# A Nanobody on a Streptomyces Family I36 Protein, One Mutation at a Time

The surface covered here is a compact patch made of a helix, a short strand and the loop just before that strand. The helix offers small, greasy residues beside an acidic one, the loop brings a positive charge, and the strand opens with a tryptophan. The target is a peptidase inhibitor family I36 protein from unclassified Streptomyces, and the binder is a nanobody. Both the structures and the binding outcomes below are computed from modeled complexes, not measured at the bench.

Target sequence: MRKFWPMVAVGMAAAFLPVAAPQTTAAQELCPPGKFCLFENSNGRGHWASYTSATADVRRQGLTAARADLNASKHAWCLWSQPNYKGTKKVLPRSNQGLHNLGGSFLSAASASTPLC

Starting nanobody: QVQLQESGGGLVMTGGSLRLSCAVSGRTSSIAFMAWFRQAPGKEREFVSGMGWLFGSTYSADSVKDRFTISRDKTKNTVYLQMNSLKPEDTAVYYCAAISRDRTGNADLPETYNYWGQGTQVTVSS

Modelled complex:
Amino acid sequence: MRKFWPMVAVGMAAAFLPVAAPQTTAAQELCPPGKFCLFENSNGRGHWASYTSATADVRRQGLTAARADLNASKHAWCLWSQPNYKGTKKVLPRSNQGLHNLGGSFLSAASASTPLC
Amino acid sequence: QVQLQESGGGLVMTGGSLRLSCAVSGRTSSIAFMAWFRQAPGKEREFVSGMGWLFGSTYSADSVKDRFTISRDKTKNTVYLQMNSLKPEDTAVYYCAAISRDRTGNADLPETYNYWGQGTQVTVSS
């Protein structure tokens, strides 16, 4: 089996296109320290809200659904696909340092510090 | 309290450049996010470009992201909007605005912002 490395004459002056820095959303800036934040869009755009203990319905804060989180709190959190802590449950570990895509749509949440989670 | 004052507006030819400044004073430690909005005659205020106060992360509206750059001079508490390749449709009053910490909302929407400057006129002529 022959490995082939094509020898290409190196042209002068390939312009270096800088690698774009990761496009940061404002999510890290908007989520207060110590809070759990939920974002309407998986990229962190759109409505966001912050929480300390629980929400029965994220739509009360203007989100159509939660599709990303940023956990600046000290607790794990549970999310549910329906309001009032019903439907499919997802457990998020304590703390993350960046915006996390939830991989779905969620309508309620509770901190592990509460009996709901 | 936070006070915002824009400057640097004026008349410029199509294809030209301007830099807007927003002087920020008062309790600047309470700011989480700052943005430029603009309002053309007969239109609603629209988001242009925004920047996080602590870490300096930025994003811009798609219509301007290749031409406008928001930046900050930390030593002067001044936020800038560098506007390049200006077009007549960029003609508007430009506003500097800020979100205080612990608010929720949508950073693209003017109602999320609780501090506003007075505005500066930018006119792009052909």
């Amino acid at each position: 089996m022959r490995k082939f490395w094509p020898m290409v004459a190196v042209g002068m002056a390939a312009a270096f296109l800088p690698v774009a820095a990761p496009q940061t959303t404002a999510a890290q800036e908007l989520c207060p320290p110590g809070k759990f934040c939920l974002f309407e869009n998986s990229n962190g755009r759109g409505h966001w809200a912050s929480y300390t203990s629980a929400t029965a319905d994220v739509r009360r804060q203007g989100l159509t659904a939660a599709r990303a989180d940023l956990n600046a709190s000290k607790h794990a959190w549970c999310l549910w696909s329906q309001p009032n802590y019903k439907g499919t449950k997802k457990v998020l570990p304590r703390s993350n340092q960046g915006l996390h895509n939830l991989g779905g749509s969620f309508l309620s949440a509770a901190s592990a510090s509460t009996p709901l989670c | 309290q936070v006070q915002l004052q824009e400057s640097g507006g004026g008349l410029v030819m199509t294809g030209g450049s301007l830099r807007l400044s927003c002087a920020v004073s008062g309790r600047t430690s309470s700011i989480a996010f700052m943005a430029w909005f603009r309002q053309a005659p007969g239109k609603e205020r629209e988001f242009v470009s925004g920047m996080g106060w602590l870490f300096g992360s930025t994003y811009s509206a798609d219509s301007v992201k290749d031409r406008f750059t928001i930046s900050r001079d930390k030593t002067k508490n001044t936020v800038y909007l560098q506007m390049n390749s200006l077009k007549p449709e960029d003609t508007a009053v430009y506003y500097c605005a800020a979100i205080s910490r612990d608010r929720t909302g949508n950073a693209d929407l003017p109602e999320t912002y609780n501090y506003w400057g007075q505005g500066t006129q930018v006119t792009v002529s052909s």

At the start, the nanobody's CDR1 places Phe33 against the target's helix. CDR2 gathers around the target's Glu29, largely through backbone hydrogen bonds. CDR3 runs along the target's loop and strand, from Arg45 to Ala49. Each mutant below is compared with the working design, meaning the best one so far.

## 1. p.Phe33Asn

What happens when Phe33, in CDR1, becomes asparagine?

Result: Predicted binding is far weaker, and the working design stays as it is. Phe33 packs against the target's Ala26 and Leu30, while the model finds no reliable position for Asn33. A likely reason is polarity: asparagine is a poor substitute for an aromatic ring beside two greasy side chains.

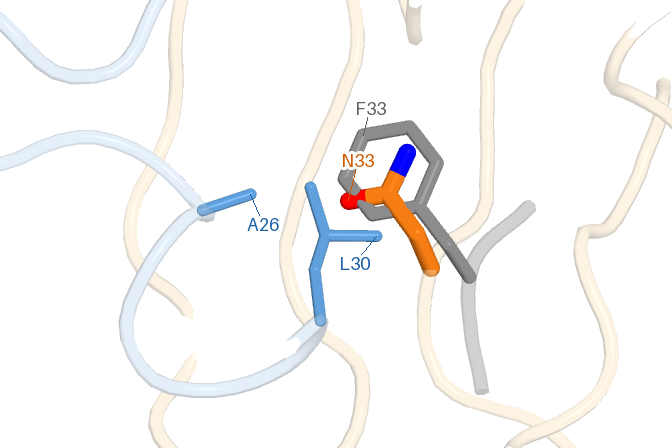
Close-up of p.Phe33Asn, with the old side chain in gray, the new one in orange and the target's Ala26 and Leu30 in blue. Here and below, any dashes link polar atoms that lie close in one sampled model; the description keeps to bonds found in a majority of the models.

## 2. p.Leu54Thr

Does CDR2 need a greasy leucine at position 54, or will threonine do?

Result: Predicted affinity is about the same, so the mutation is not carried forward. Leu54 makes a backbone hydrogen bond to the target's Glu29, and Thr54 makes it too. Because that contact comes from the backbone, it probably tolerates a change of side chain.

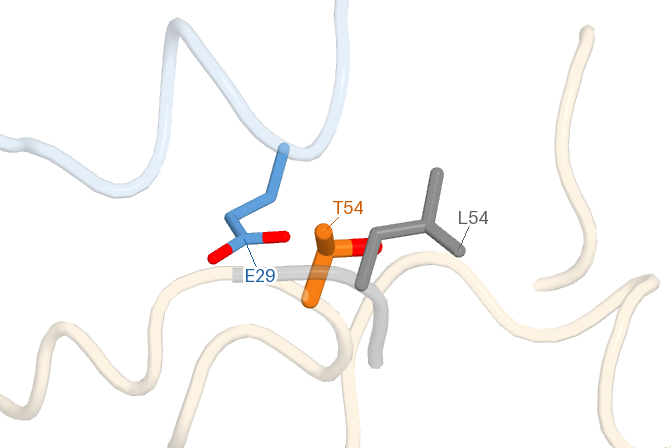
Close-up of p.Leu54Thr beside the target's Glu29.

## 3. p.Asp108Gly

What if Asp108, in CDR3, loses its side chain and becomes glycine?

Result: The mutant is expected to be a far weaker binder, and Asp108 stays. The aspartate forms a salt bridge with the target's Arg45. Glycine has no charge to offer, which probably explains much of the fall, and the model cannot place the new residue with confidence.

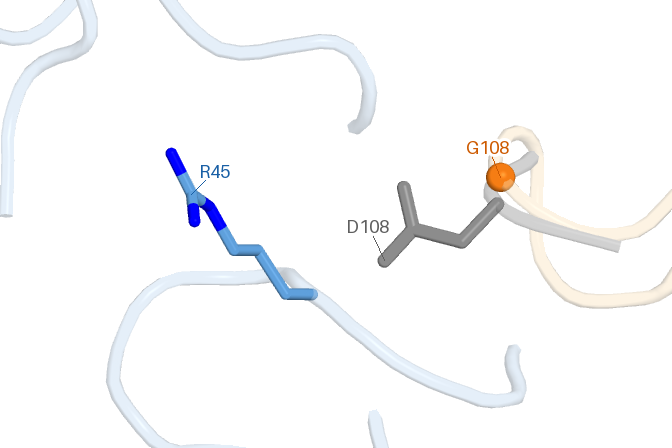
Close-up of p.Asp108Gly beside the target's Arg45.

## 4. p.Gly52Arg + p.Asp108Ile

Can an arginine in CDR2 work alongside an isoleucine at position 108 in CDR3?

Result: Predicted affinity falls sharply, and neither mutation is kept. Gly52 has only a glancing contact with the target's Glu29, whereas Asp108 holds the salt bridge with Arg45. Isoleucine carries no charge, so losing that bridge is a likely part of the problem. The share due to Arg52 is unknown, since neither new residue has a dependable position.

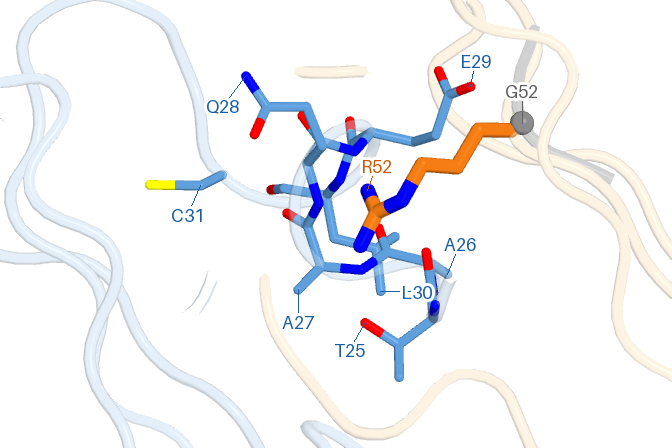
Close-up of p.Gly52Arg, laid onto the earlier design's pose, near the target's helix residues around Glu29.

## 5. p.Ser57Thr + p.Tyr59Lys

How does CDR2 fare with threonine at 57 and lysine at 59?

Result: This mutant is expected to reduce affinity by a wide margin, so the working design is unchanged. Ser57 hydrogen-bonds to the target's Glu29, and Tyr59 packs on Ala26 and Arg45. Lysine would put a second positive charge near Arg45, a plausible source of trouble. Still, the two mutations are not separated, and the model settles neither residue.

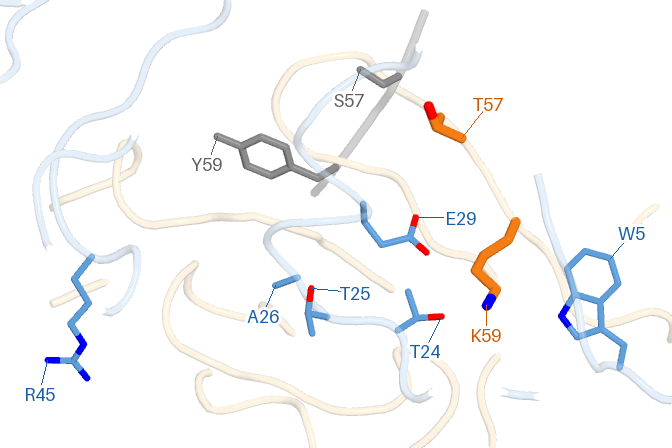
Close-up of p.Ser57Thr and p.Tyr59Lys, with target residues including Ala26, Glu29 and Arg45.

## 6. p.Gly105Arg

Is there room for a long, charged side chain at Gly105, in CDR3?

Result: Predicted binding is far weaker, and the glycine remains. Gly105 pairs with the target's Trp48 through a hydrogen bond between the two backbones. Arginine adds considerable bulk at this close approach, which may disturb it. No trustworthy placement emerges for Arg105.

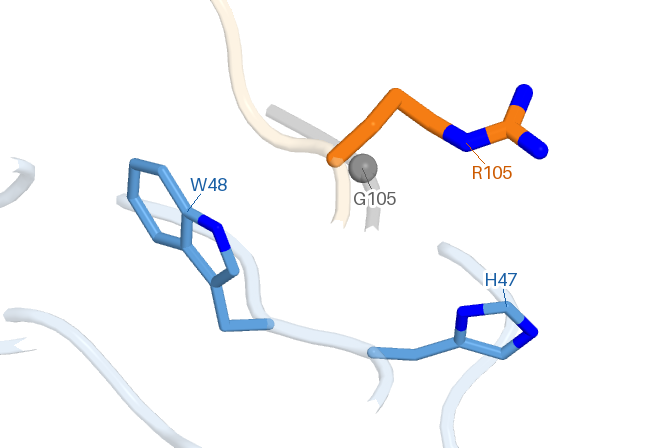
Close-up of p.Gly105Arg beside the target's His47 and Trp48.

## 7. p.Gly105Met

Would an uncharged side chain, methionine, suit position 105?

Result: Predicted affinity again drops steeply, and the mutation is dropped. The contact at stake is the same backbone pairing with the target's Trp48. Methionine has no charge, so size is the simpler suspect here, though its modelled position is too uncertain to show a clash.

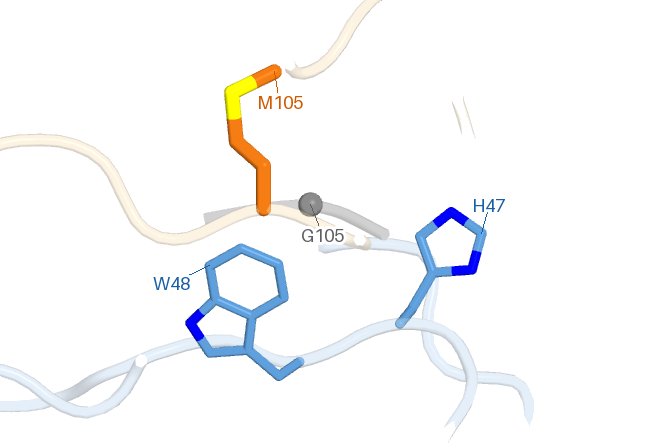
Close-up of p.Gly105Met, laid onto the earlier design's pose, beside the target's His47 and Trp48.

## 8. p.Gly105His + p.Thr112Ile

What do histidine at 105 and isoleucine at 112 do together in CDR3?

Result: The double mutant is expected to be a much weaker binder, so both original residues stay. Both sit at the target's Trp48: Gly105 through its backbone, Thr112 by packing. Added bulk at 105 is a reasonable suspect, but nothing isolates Ile112, and neither replacement is confidently placed.

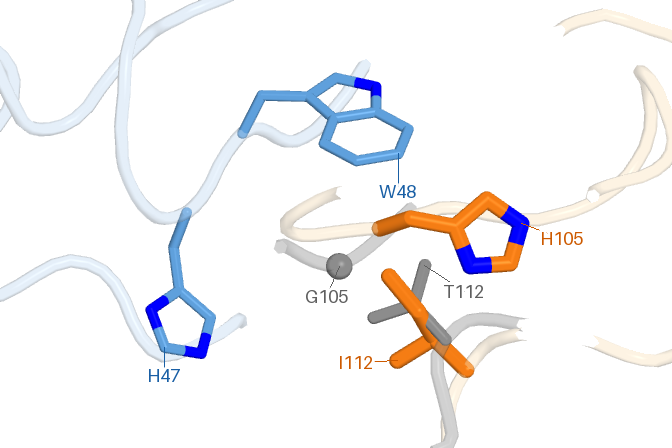
Close-up of p.Gly105His and p.Thr112Ile, laid onto the earlier design's pose, near the target's His47 and Trp48.

## 9. p.Phe33Tyr + p.Gly105Val

Can CDR1 take a tyrosine at 33 while CDR3 takes a valine at 105?

Result: Predicted binding is far weaker, and the working design carries on. Tyr33 keeps an aromatic ring for the target's Ala26 and Leu30 but adds a polar hydroxyl; Val105 adds bulk beside Trp48. Either could contribute. The pair cannot be untangled, and the model is unsure of both positions.

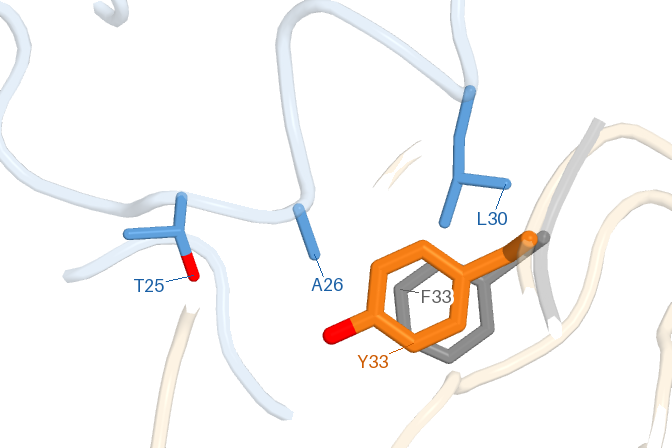
Close-up of p.Phe33Tyr near the target's Thr25, Ala26 and Leu30.

## 10. p.Tyr59Leu + p.Leu109Gln

What if Tyr59 becomes leucine in CDR2 and Leu109 becomes glutamine in CDR3?

Result: Predicted affinity falls, plainly though not drastically, and neither mutation is adopted. Leu59 still packs on the target's Ala26 and Arg45, as Tyr59 does, but without an aromatic ring. Leu109 only grazes His47, and Gln109 has no lasting contact. The smaller surface of leucine may matter, but the two effects are not separated.

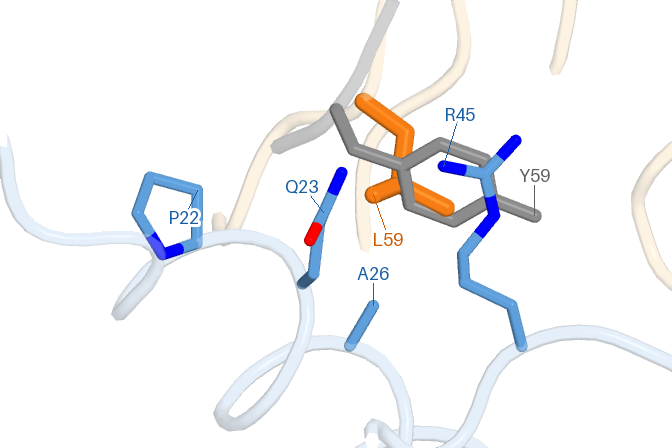
Close-up of p.Tyr59Leu near the target's Pro22, Gln23, Ala26 and Arg45.

## 11. p.Asp108Glu

Does position 108 accept a longer acid, glutamate in place of aspartate?

Result: Predicted binding is stronger, and Glu108 joins the working design. The salt bridge with the target's Arg45 is present before and after. Glutamate keeps the negative charge on a slightly longer side chain, and that extra reach may help, although the contacts alone do not account for the gain.

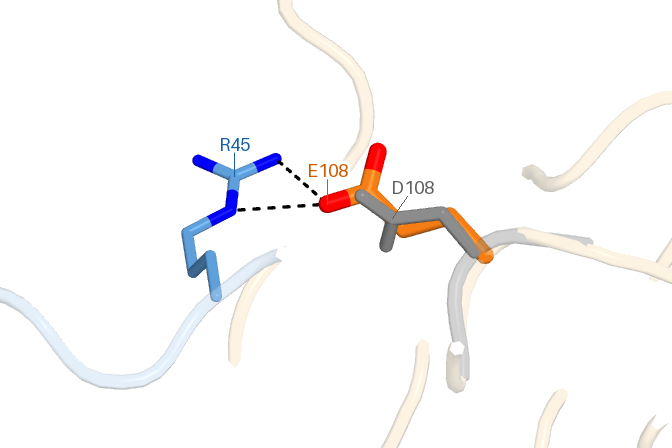
Close-up of p.Asp108Glu beside the target's Arg45.

## 12. p.Arg103Phe

Could a phenylalanine at 103, in CDR3, make more of the nearby tryptophan?

Result: The mutant is expected to be a far weaker binder, so Arg103 stays. Arg103 makes only slight contact with the target's Trp48, and Phe103 never reaches a reliable position. So small a contact does not explain so large a loss.

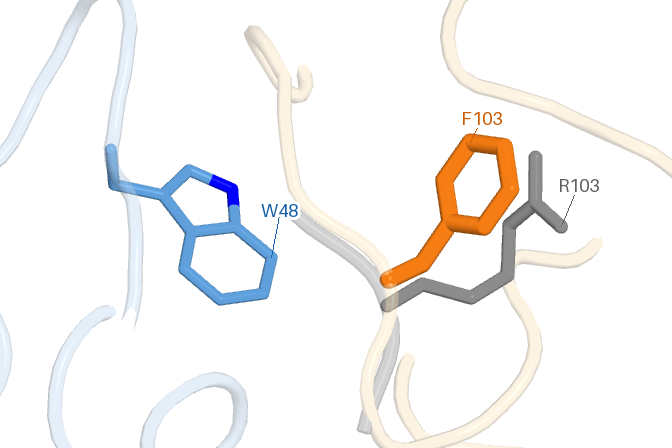
Close-up of p.Arg103Phe beside the target's Trp48.

## 13. p.Gly105Asn + p.Leu109Asn

How do two asparagines, at 105 and 109, behave in CDR3?

Result: Predicted affinity falls heavily, and both mutations are left out. Gly105 has its backbone pairing with the target's Trp48 to protect, while Leu109 merely brushes His47. The side chain added at 105 is the likelier culprit, but this mutant does not prove it, and both asparagines are poorly resolved in the model.

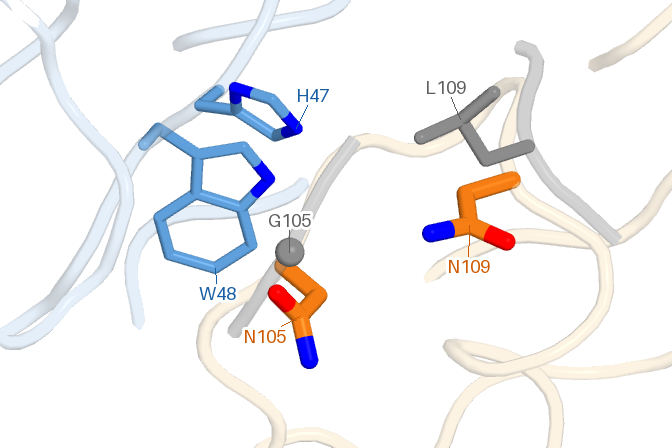
Close-up of p.Gly105Asn and p.Leu109Asn near the target's His47 and Trp48.

## 14. p.Phe55Asn

What changes when CDR2 swaps the aromatic Phe55 for a polar asparagine?

Result: This mutation is expected to enhance affinity, and Asn55 is carried forward. Phe55 packs on the target's Thr24 and Glu29 and makes a backbone hydrogen bond to Glu29. Asn55 keeps that bond, still packs on Glu29, and adds a side-chain hydrogen bond to the backbone of Thr25. A polar side chain probably suits this polar spot better. Elsewhere there are losses too, including Gly56's backbone bond to Glu29.

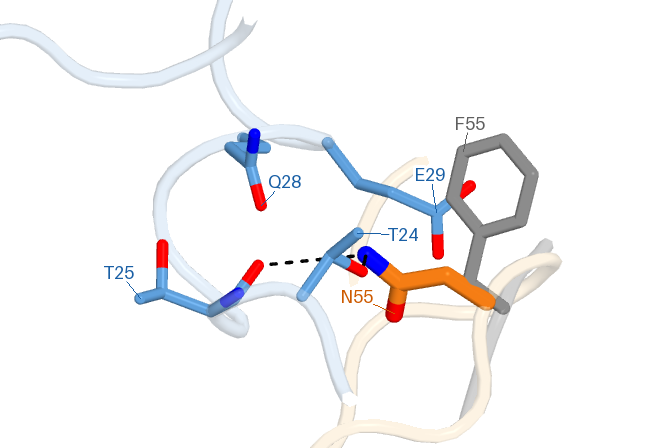
Close-up of p.Phe55Asn near the target's Thr24, Thr25, Gln28 and Glu29.

## 15. p.Arg101Leu + p.Asn106Tyr

Can CDR3 trade Arg101 for leucine and Asn106 for tyrosine?

Result: Predicted binding is far weaker, and the working design keeps both originals. There, Arg101 forms a salt bridge with the target's Glu29, and Asn106 packs on Gly46 and His47. Leucine cannot replace the lost charge, a likely part of the fall. Tyr106 may add to it, but neither new residue is placed with confidence.

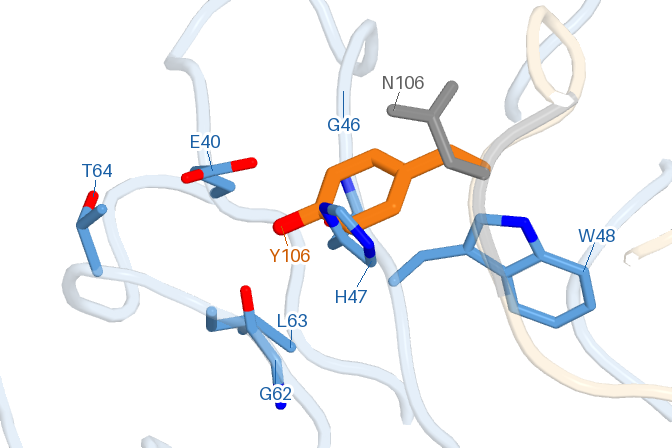
Close-up of p.Asn106Tyr, laid onto the earlier design's pose, near target residues including Gly46, His47 and Trp48.

## 16. p.Leu54Thr + p.Thr58Ser

What does threonine at 54 do now, in the company of serine at 58?

Result: Predicted affinity rises, and both mutations are kept. Thr54 retains the backbone hydrogen bond to the target's Glu29 and adds one from its side chain, in place of leucine's packing. Ser58 lightly touches Pro22, Gln23 and Ala26, where Thr58 had no steady contact. Threonine's polar group plausibly suits Glu29, but the credit stays shared: Leu54Thr alone made little difference earlier, in a design that still had Phe55 and Asp108.

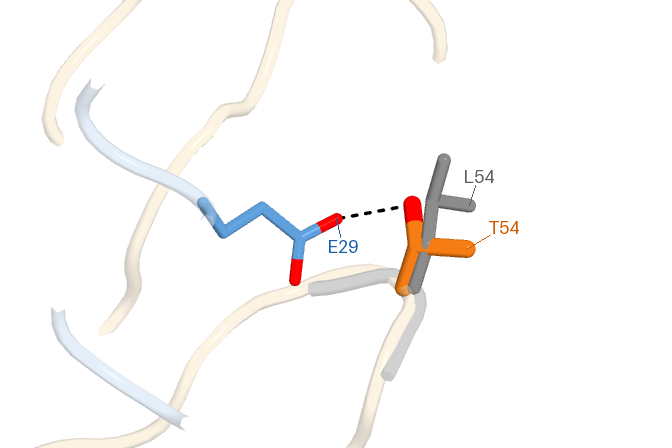
Close-up of p.Leu54Thr beside the target's Glu29.

## The final design

The last working design is the best overall, with predicted binding far stronger than at the start. It carries p.Leu54Thr, p.Phe55Asn, p.Thr58Ser and p.Asp108Glu.

Final nanobody: QVQLQESGGGLVMTGGSLRLSCAVSGRTSSIAFMAWFRQAPGKEREFVSGMGWTNGSSYSADSVKDRFTISRDKTKNTVYLQMNSLKPEDTAVYYCAAISRDRTGNAELPETYNYWGQGTQVTVSS

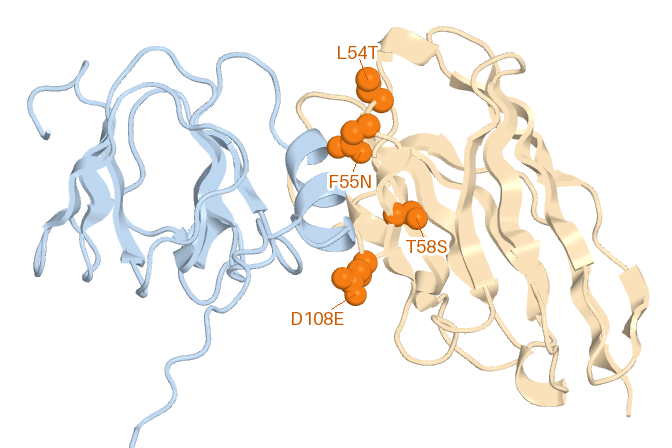
The whole final complex, with the target in pale blue, the nanobody in pale orange and the side chains that differ from the start as orange spheres.

## What this target wants from a binder

Against the target's Ala26 and Leu30, the predictions favor phenylalanine at 33. Asparagine fails there alone; tyrosine fails only alongside a change at 105, so it remains unsettled.

Around the target's Glu29, they favor backbone hydrogen bonds from CDR2 with small polar side chains: asparagine at 55 and, less certainly, threonine at 54 with serine at 58. Arg101 adds an opposite charge that looks worth keeping. Tyr59 also seems best left aromatic, though lysine and leucine were tried there only in pairs.

Facing the target's Arg45, position 108 calls for a negative charge, with glutamate preferred over aspartate. Glycine and isoleucine, which lack that charge, are to be avoided.

Beside the target's Trp48, Gly105 is best left alone. Arginine and methionine each fail there by themselves, and histidine, valine and asparagine fail in combinations. Arg103 also appears worth keeping, for reasons the contacts do not reveal.